Designing a minibinder for a Pseudomonas oryzihabitans protein

The starting design is a 66-residue helical minibinder that lies against a phage tail assembly chaperone-like domain-containing protein from Pseudomonas oryzihabitans.

Starting design: MSESARRFLEALIELAELVRRGGPLEAVMRVLERMERAAGADMRLFRIYVRTKWAVLLQYAEPKSN

Target: MRYAHFDPISRTILGWLDTEAFSYPELPPTEQLIEVSDTDWELRTGDCWYLHTGDLVTQAPAVDPLLELQGQMRVWRDNQLTTTDRLVTRHRDEVDLGKDTTLTSERYQELLIYRDALRNWPATTGFPKDEQPSPPSWLYN

Predicted structure:
């Protein structure tokens, strides 16, 4: 299958994939892939491409700065939730097995508070302009 | 320049050199993880990380046998 990988924020095409012809180390999220017609596939080189209203185009779409900022903040927020999922799963497994946990109960609680703040942030009246939730100090040290 | 930006830049430079010399995928993935951690909650660094990750991983695609 032939795909274009689009940046959900800028709508630019970051790359072109053919999953029948190549093995890739990792595939982009399926919601960031769009199937590519034979015509667009043949023309994919030589231009900068964008996804606009479901179509692949070579003319940069008009950008609403507020909508672009919203998109940037959502993608970052979604990635924070995805990245921290493994920590939550690991802690739960360790507790269920009666093992010493990698995170202390205090740090786990801080992680859950951070994740809850991330989940609720887009619904706050300050989104997207207000400061994003701050991660626990130990998370990225 | 912040400490996280410094760590991010160092990882980016290491990644570019690693890819230029055709380093193994495992090493590339470890450097990408360091870049992600260094970006942390910094939105601008995170966006650079995402674009870099996918550009590099496309270079490591392997043709399937016919």
């Amino acid at each position: 299958m032939r795909y274009a990988h689009f940046d959900p924020i800028s709508r630019t095409i970051l790359g072109w994939l053919d999953t029948e012809a190549f093995s890739y180390p990792e595939l982009p999220p399926t919601e960031q892939l769009i199937e590519v017609s034979d015509t667009d596939w043949e023309l994919r080189t030589g231009d900068c491409w964008y996804l606009h209203t479901g179509d692949l185009v070579t003319q940069a779409p008009a950008v609403d700065p507020l909508l672009e900022l919203q998109g940037q903040m959502r993608v970052w927020r979604d990635n924070q939730l995805t990245t921290t999922d493994r920590l939550v799963t690991r802690h739960r497994d360790e507790v269920d097995l009666g093992k010493d946990t990698t995170l202390t109960s205090e740090r786990y609680q801080e992680l859950l508070i951070y994740r809850d703040a991330l989940r609720n942030w887009p619904a706050t009246t300050g989104f997207p302009k207000d400061e994003q939730p701050s991660p626990p100090s130990w998370l990225y040290n | 320049m912040s400490e996280s930006a410094r760590r991010f830049l160092e990882a980016l430079i290491e990644l570019a050199e690693l890819v230029r010399r055709g380093g193994p995928l495992e090493a590339v993935m470890r450097v990408l993880e360091r870049m992600e951690r260094a970006a942390g909650a910094d939105m601008r660094l995170f966006r650079i990380y995402v674009r870099t990750k996918w550009a590099v991983l496309l270079q490591y695609a392997e043709p399937k046998s016919n």

The end of the binder's second helix and the start of its third meet a target helix around Trp76. The third helix then crosses the target's strands to reach the target loop holding Pro25 and Glu26, and the binder's tail runs alongside target residues Thr19 to Tyr24. Every verdict on binding comes from a prediction, with structures and outcomes alike computed rather than measured. Each variant makes a change in the binder and is compared with the parent, the best design so far.

1. What happens with p.Met43Pro, at the start of the third helix? The predicted effect is positive, and this variant becomes the parent. Proline keeps methionine's contacts with target Met73 and Trp76 and exchanges Gln72 for Gln132. Binder Glu36 loses its hydrogen bond to target Thr83, and binder Ala41 leaves target Trp76. Proline often suits a helix's first turn, so its compact, rigid ring may outweigh these losses.

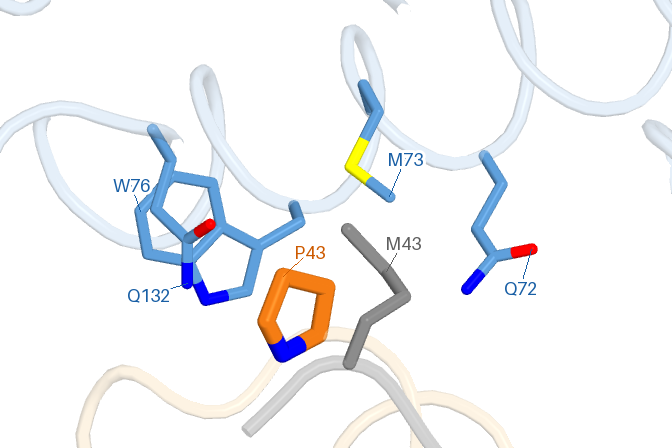
The p.Met43Pro change, with the old side chain in gray, the new one in orange, and target Gln72, Met73, Trp76 and Gln132 in blue. Throughout, dashed lines are the polar contacts of just the one model drawn; the discussion ignores those that don't recur across predictions.

2. How does p.Tyr60His fare at the other end of that helix? Its predicted effect is negative, so tyrosine stays. Tyrosine only grazes target Ser23 and Pro25, whereas histidine settles against Pro25. That apparent gain in contact does not explain the result.

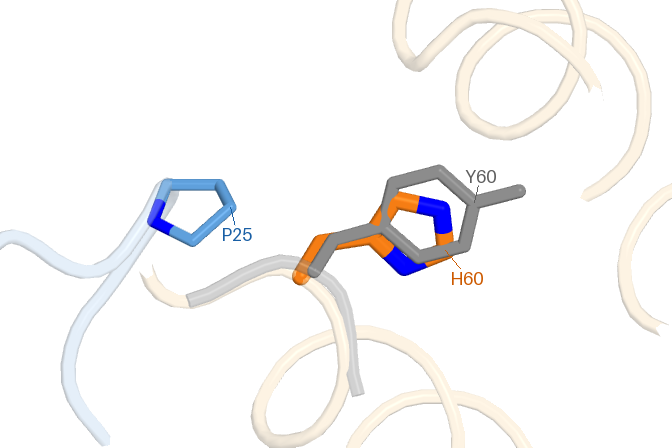
The p.Tyr60His change beside target Pro25.

3. Does p.Gly40Asp, at the end of the second helix, make a difference? The predicted effect is neutral, and the parent stands. Glycine makes a backbone hydrogen bond to target Gln80; aspartate adds one to Trp76 and rests against Tyr140. However, binder Arg37 now lies near target Arg86, and repulsion between these like charges may offset the gain.

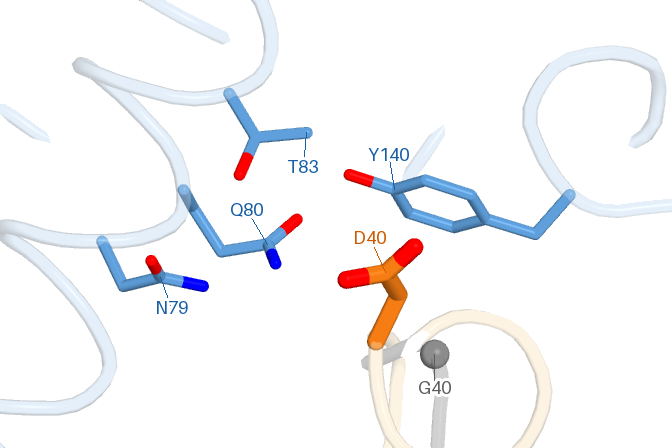
The p.Gly40Asp change with target Asn79, Gln80, Thr83 and Tyr140.

4. What about p.Arg37Ser, a turn earlier in the second helix? This change is neutral in the prediction and is not kept. Arginine brushes target Leu139, Tyr140 and Asn141, while the short serine finds no lasting partner. Binder Ala41 also loses its backbone hydrogen bond to target Gln132, and binder Arg51 leaves target Leu14, at no evident cost.

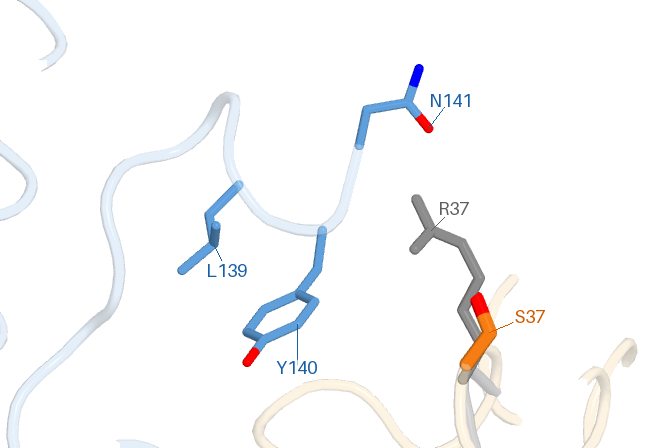
The p.Arg37Ser change near target Leu139, Tyr140 and Asn141.

5. What does p.Trp54Lys do midway along the third helix? The predicted effect is strongly negative, and tryptophan remains. Its broad ring lies against target His5, Glu26, Leu27 and Pro28, of which lysine keeps only His5. Binder Arg47 loses target Asp7 and Ile9, and binder Arg51 loses target Leu14, although binder Leu57 gains target Glu26. A thin, charged chain probably cannot fill the ring's space.

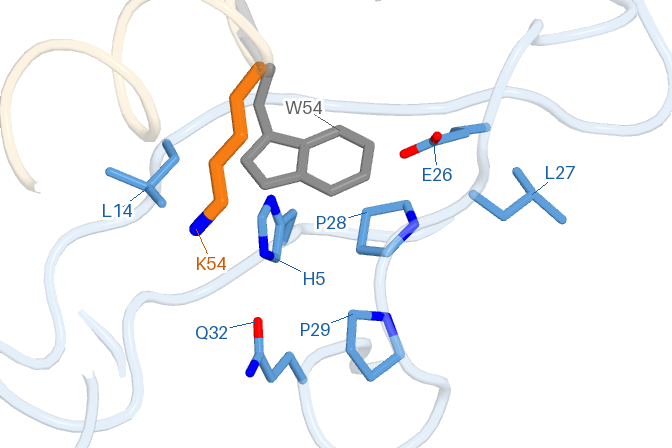
The p.Trp54Lys change among target residues including His5, Glu26, Leu27 and Pro28.

6. How does the design respond to p.Leu57Met, a turn further along? The predicted effect is positive, and methionine is carried forward. Leucine touches target Pro25, while methionine lies against both Pro25 and Glu26. Its longer, unbranched chain plausibly follows this loop more closely while remaining nonpolar.

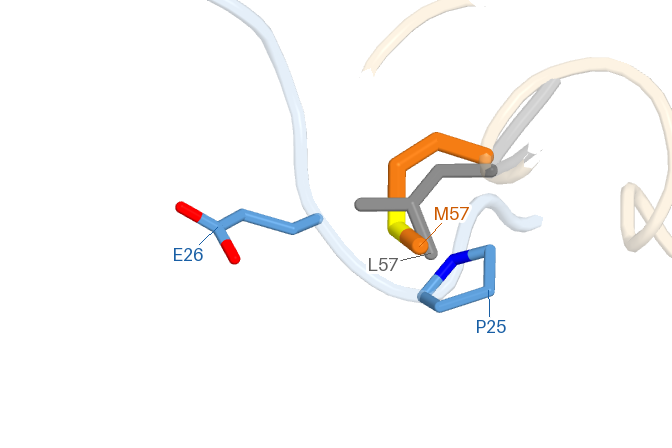
The p.Leu57Met change beside target Pro25 and Glu26.

7. What comes of p.Gly40Ala in the second helix? Alanine has a positive predicted effect and joins the parent. In the current background glycine only skims target Trp76, Gln80 and Tyr140. Alanine makes backbone hydrogen bonds to Trp76 and Gln80 and meets Tyr140, which binder Ala41 gives up. Aspartate makes the same contacts in an earlier parent without benefit, so alanine's advantage may lie in supporting the helix without adding charge.

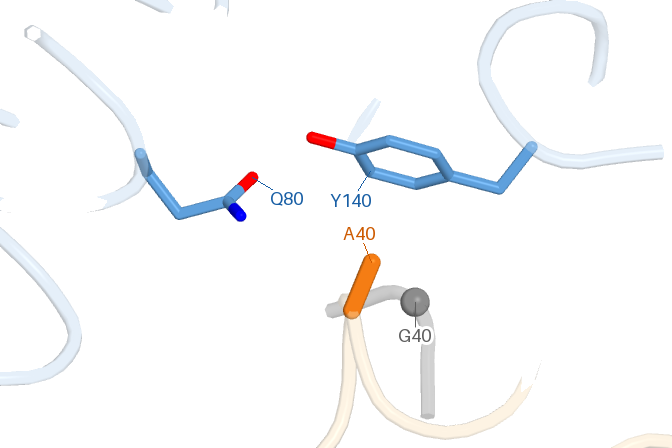
The p.Gly40Ala change with target Gln80 and Tyr140.

8. Does enlarging a third-helix ring with p.Phe46Trp matter? The predicted effect is neutral, so phenylalanine stays. Either ring sits against target Trp76 and Asn79, suggesting that the extra bulk finds little more to cover. A new hydrogen bond from binder Arg37 to the backbone of target Asn141 brings no clear benefit.

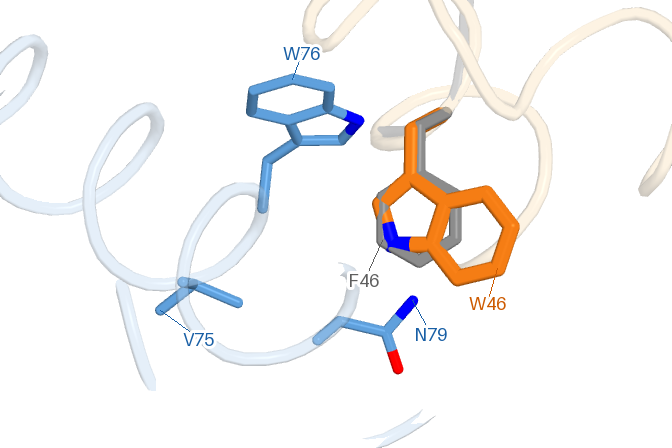
The p.Phe46Trp change with target Val75, Trp76 and Asn79.

9. What follows when p.Arg51Met removes a charge from the third helix? The prediction is essentially unchanged, and the parent is retained. Here arginine forms a salt bridge with target Asp7, whereas methionine leans on target Leu14. The nonpolar contact may roughly repay the lost charge pair.

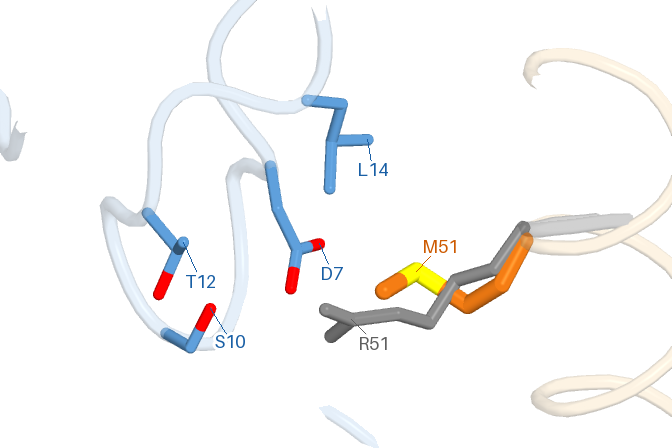
The p.Arg51Met change with target Asp7, Ser10, Thr12 and Leu14.

10. How does p.Ala40Ser, which adds a hydroxyl, compare? It has a neutral predicted effect, leaving alanine in place. Serine preserves the backbone hydrogen bonds to target Trp76 and Gln80 and the contact with Tyr140. Either small, uncharged side chain seems to suit this helix end.

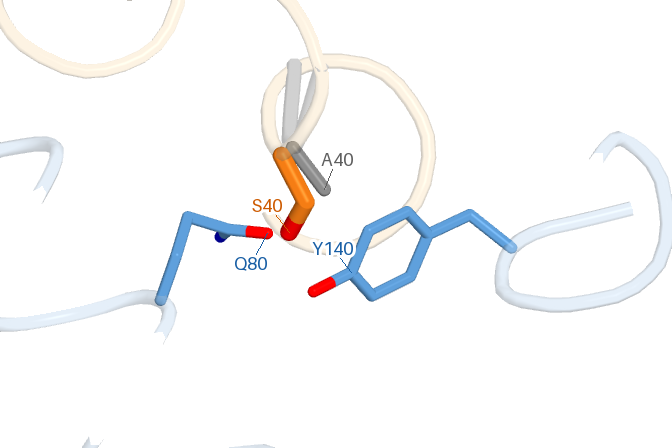
The p.Ala40Ser change beside target Gln80 and Tyr140.

11. What if p.Pro43Phe puts an aromatic ring at the start of the third helix? The predicted effect is strongly negative, and proline is kept. Phenylalanine still meets target Met73 and Trp76 but, like the original methionine, touches Gln72 instead of Gln132. Binder Arg47 also slips off target Ile9. Greater bulk and a freer backbone may alter how the helix is seated.

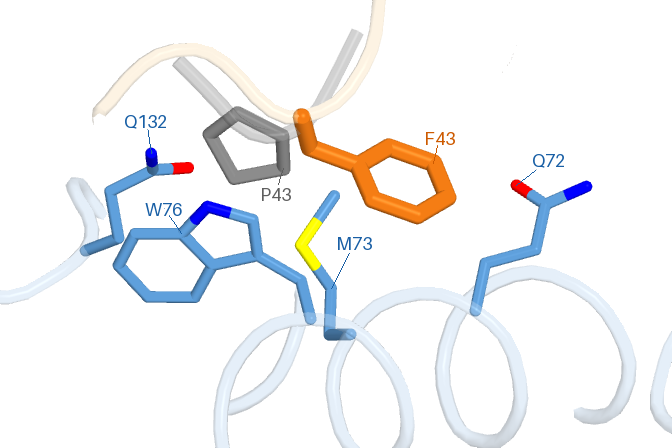
The p.Pro43Phe change with target Gln72, Met73, Trp76 and Gln132.

12. How does p.Trp54Lys fare now that the parent carries Met57 and Ala40? Again the predicted effect is large and negative, and the change is dropped. Lysine reaches target His5 and Leu14 but abandons Glu26, Leu27 and Pro28. Binder Arg47, Arg51 and Tyr60 lose target Ile9, Asp7 and Pro25, respectively. Such scattered losses in both backgrounds suggest that tryptophan helps position the whole helix.

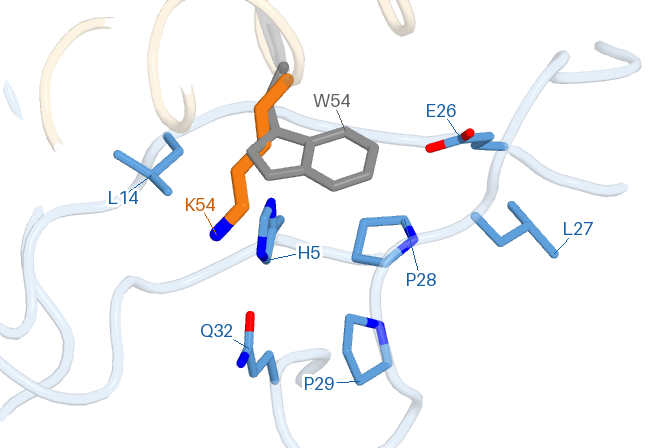
The p.Trp54Lys change with target residues including His5, Leu14, Glu26, Leu27 and Pro28.

13. What does reversing a charge in the tail with p.Glu62Lys do? Its predicted effect is neutral, and glutamate remains. Both residues hydrogen-bond to target Ser23 from backbone to backbone, an interaction that needs no particular side-chain charge, which probably explains the tolerance.

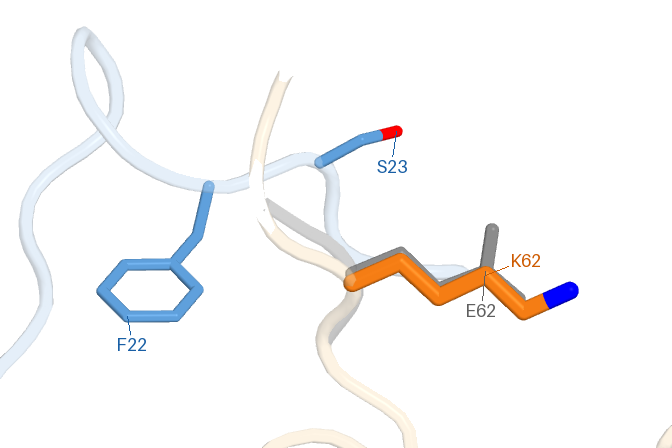
The p.Glu62Lys change beside target Phe22 and Ser23.

14. Does the more polar ring of p.Phe46His alter the picture? The variant is neutral in the prediction and is set aside. Histidine stays against target Trp76 and replaces phenylalanine's packing against target Asn79 with a hydrogen bond. That bond may compensate for the smaller nonpolar surface.

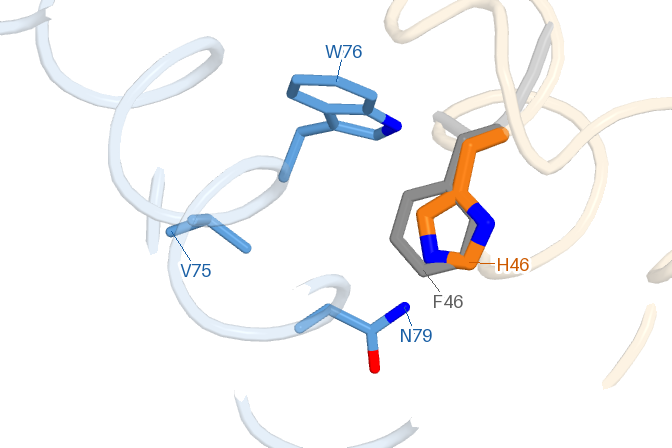
The p.Phe46His change with target Val75, Trp76 and Asn79.

15. What results when p.Pro43Glu begins the third helix with an acid? A strongly negative effect is predicted, so proline stays. Glutamate retains target Met73 and Trp76 but loses Gln132, as does binder Ala41. Binder Arg47 gives up both its salt bridge to target Asp7 and its contact with Ile9. Since phenylalanine also fares badly, losing proline's shape seems a likelier cause than charge alone.

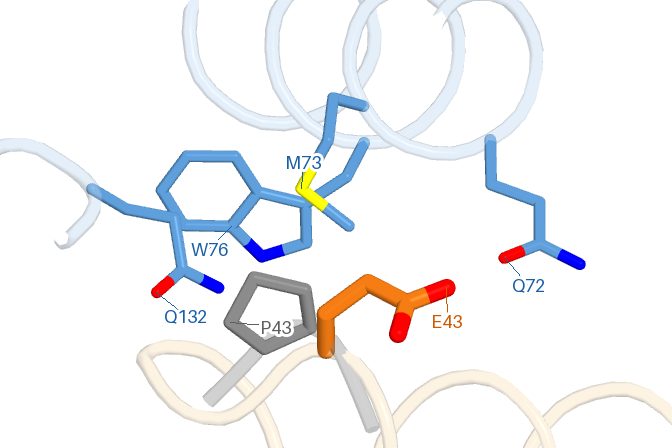
The p.Pro43Glu change with target Gln72, Met73, Trp76 and Gln132.

16. How about p.Arg47Ile, a turn into the third helix? Here the predicted effect is negative, and arginine is retained. Arginine pairs with target Asp7 and lies along Ile9 and Gln72, while isoleucine keeps only Gln72. The short, branched side chain appears to lack both the reach and the charge this site favors.

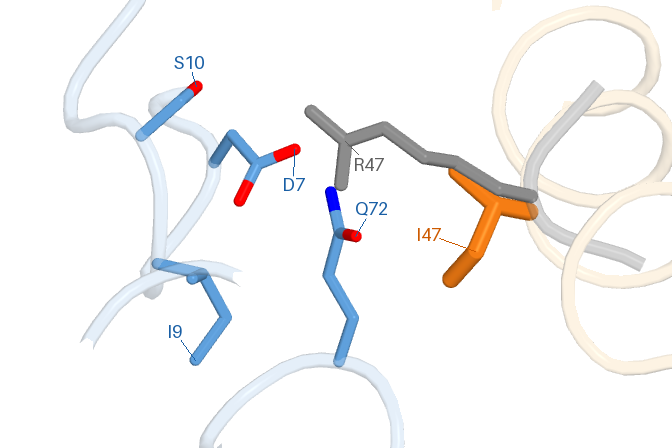
The p.Arg47Ile change with target Asp7, Ile9, Ser10 and Gln72.

17. What happens with p.Asp42Leu, in the loop before the third helix? The predicted effect is neutral, and the parent stands. Aspartate and leucine alike make only glancing contact with target Trp76 and Gln132, so the added nonpolar surface probably has little to bury itself against.

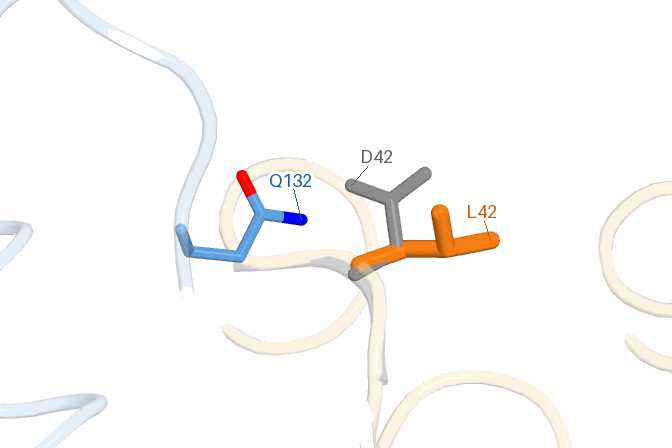
The p.Asp42Leu change near target Gln132.

18. Does p.Arg37Leu in the second helix shift the balance? The prediction shows a neutral effect, and leucine is not adopted. Arginine's faint contact with target Leu139, Tyr140 and Asn141 shrinks to a light touch on Tyr140. Together with the serine variant, this suggests that the position contributes little.

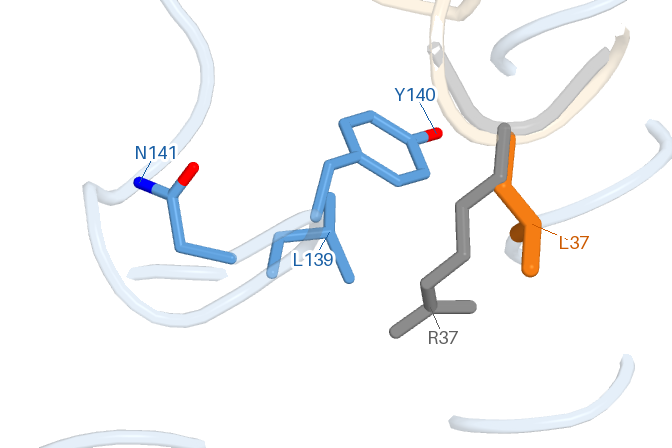
The p.Arg37Leu change near target Leu139, Tyr140 and Asn141.

19. What does p.Ala61Lys do just beyond the third helix? The predicted effect is neutral, so alanine remains. Both residues rest against target Phe22 and Tyr24, and lysine's extra length finds no new partner. Binder Arg47 gains a hydrogen bond to target Gln72 without a clear overall benefit.

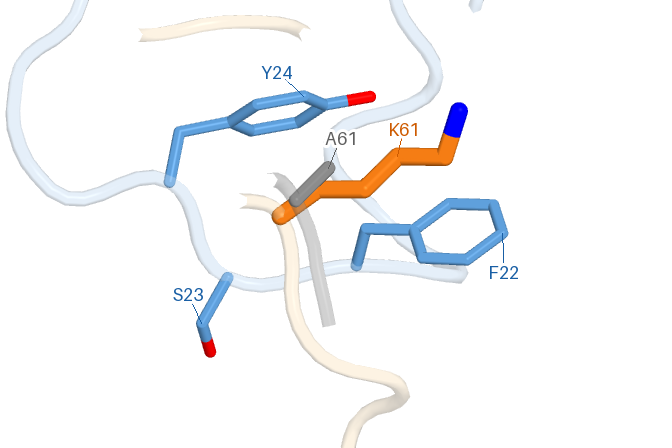
The p.Ala61Lys change with target Phe22, Ser23 and Tyr24.

The best design overall carries p.Gly40Ala/p.Met43Pro/p.Leu57Met. Relative to the start, the combined predicted effect is strongly positive, and the interface is modelled with confidence.

Final design: MSESARRFLEALIELAELVRRGGPLEAVMRVLERMERAAAADPRLFRIYVRTKWAVMLQYAEPKSN

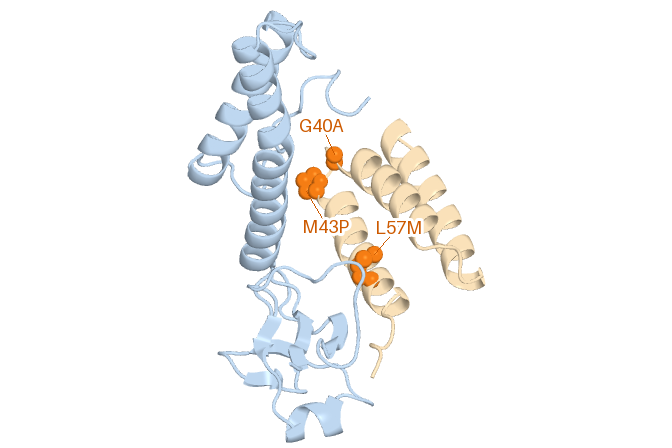
The whole final complex, with the target in pale blue, the binder in pale orange, and the side chains that differ from the start as orange spheres.

The predictions favor a binder whose third helix is seated by proline at position 43, against target Met73, Trp76 and Gln132, and by tryptophan at 54, between target His5 and the Glu26 to Pro28 loop. Binder position 47 prefers arginine, long and positively charged, to reach target Asp7 and Ile9. Flexible, nonpolar methionine suits position 57, and a small, uncharged alanine or serine suits position 40. Position 46 accepts each aromatic ring tried against target Trp76.

The model also retains a salt bridge from binder Lys53 to target Glu26, nonpolar contacts from binder Leu58, and backbone pairing along the tail, although no variant tests their removal. Binder positions 37, 42, 51, 61 and 62 tolerate the changes tried. What the predictions advise against in the binder is histidine for Tyr60, isoleucine for Arg47 and, above all, lysine for Trp54 or a bulky or acidic replacement for Pro43.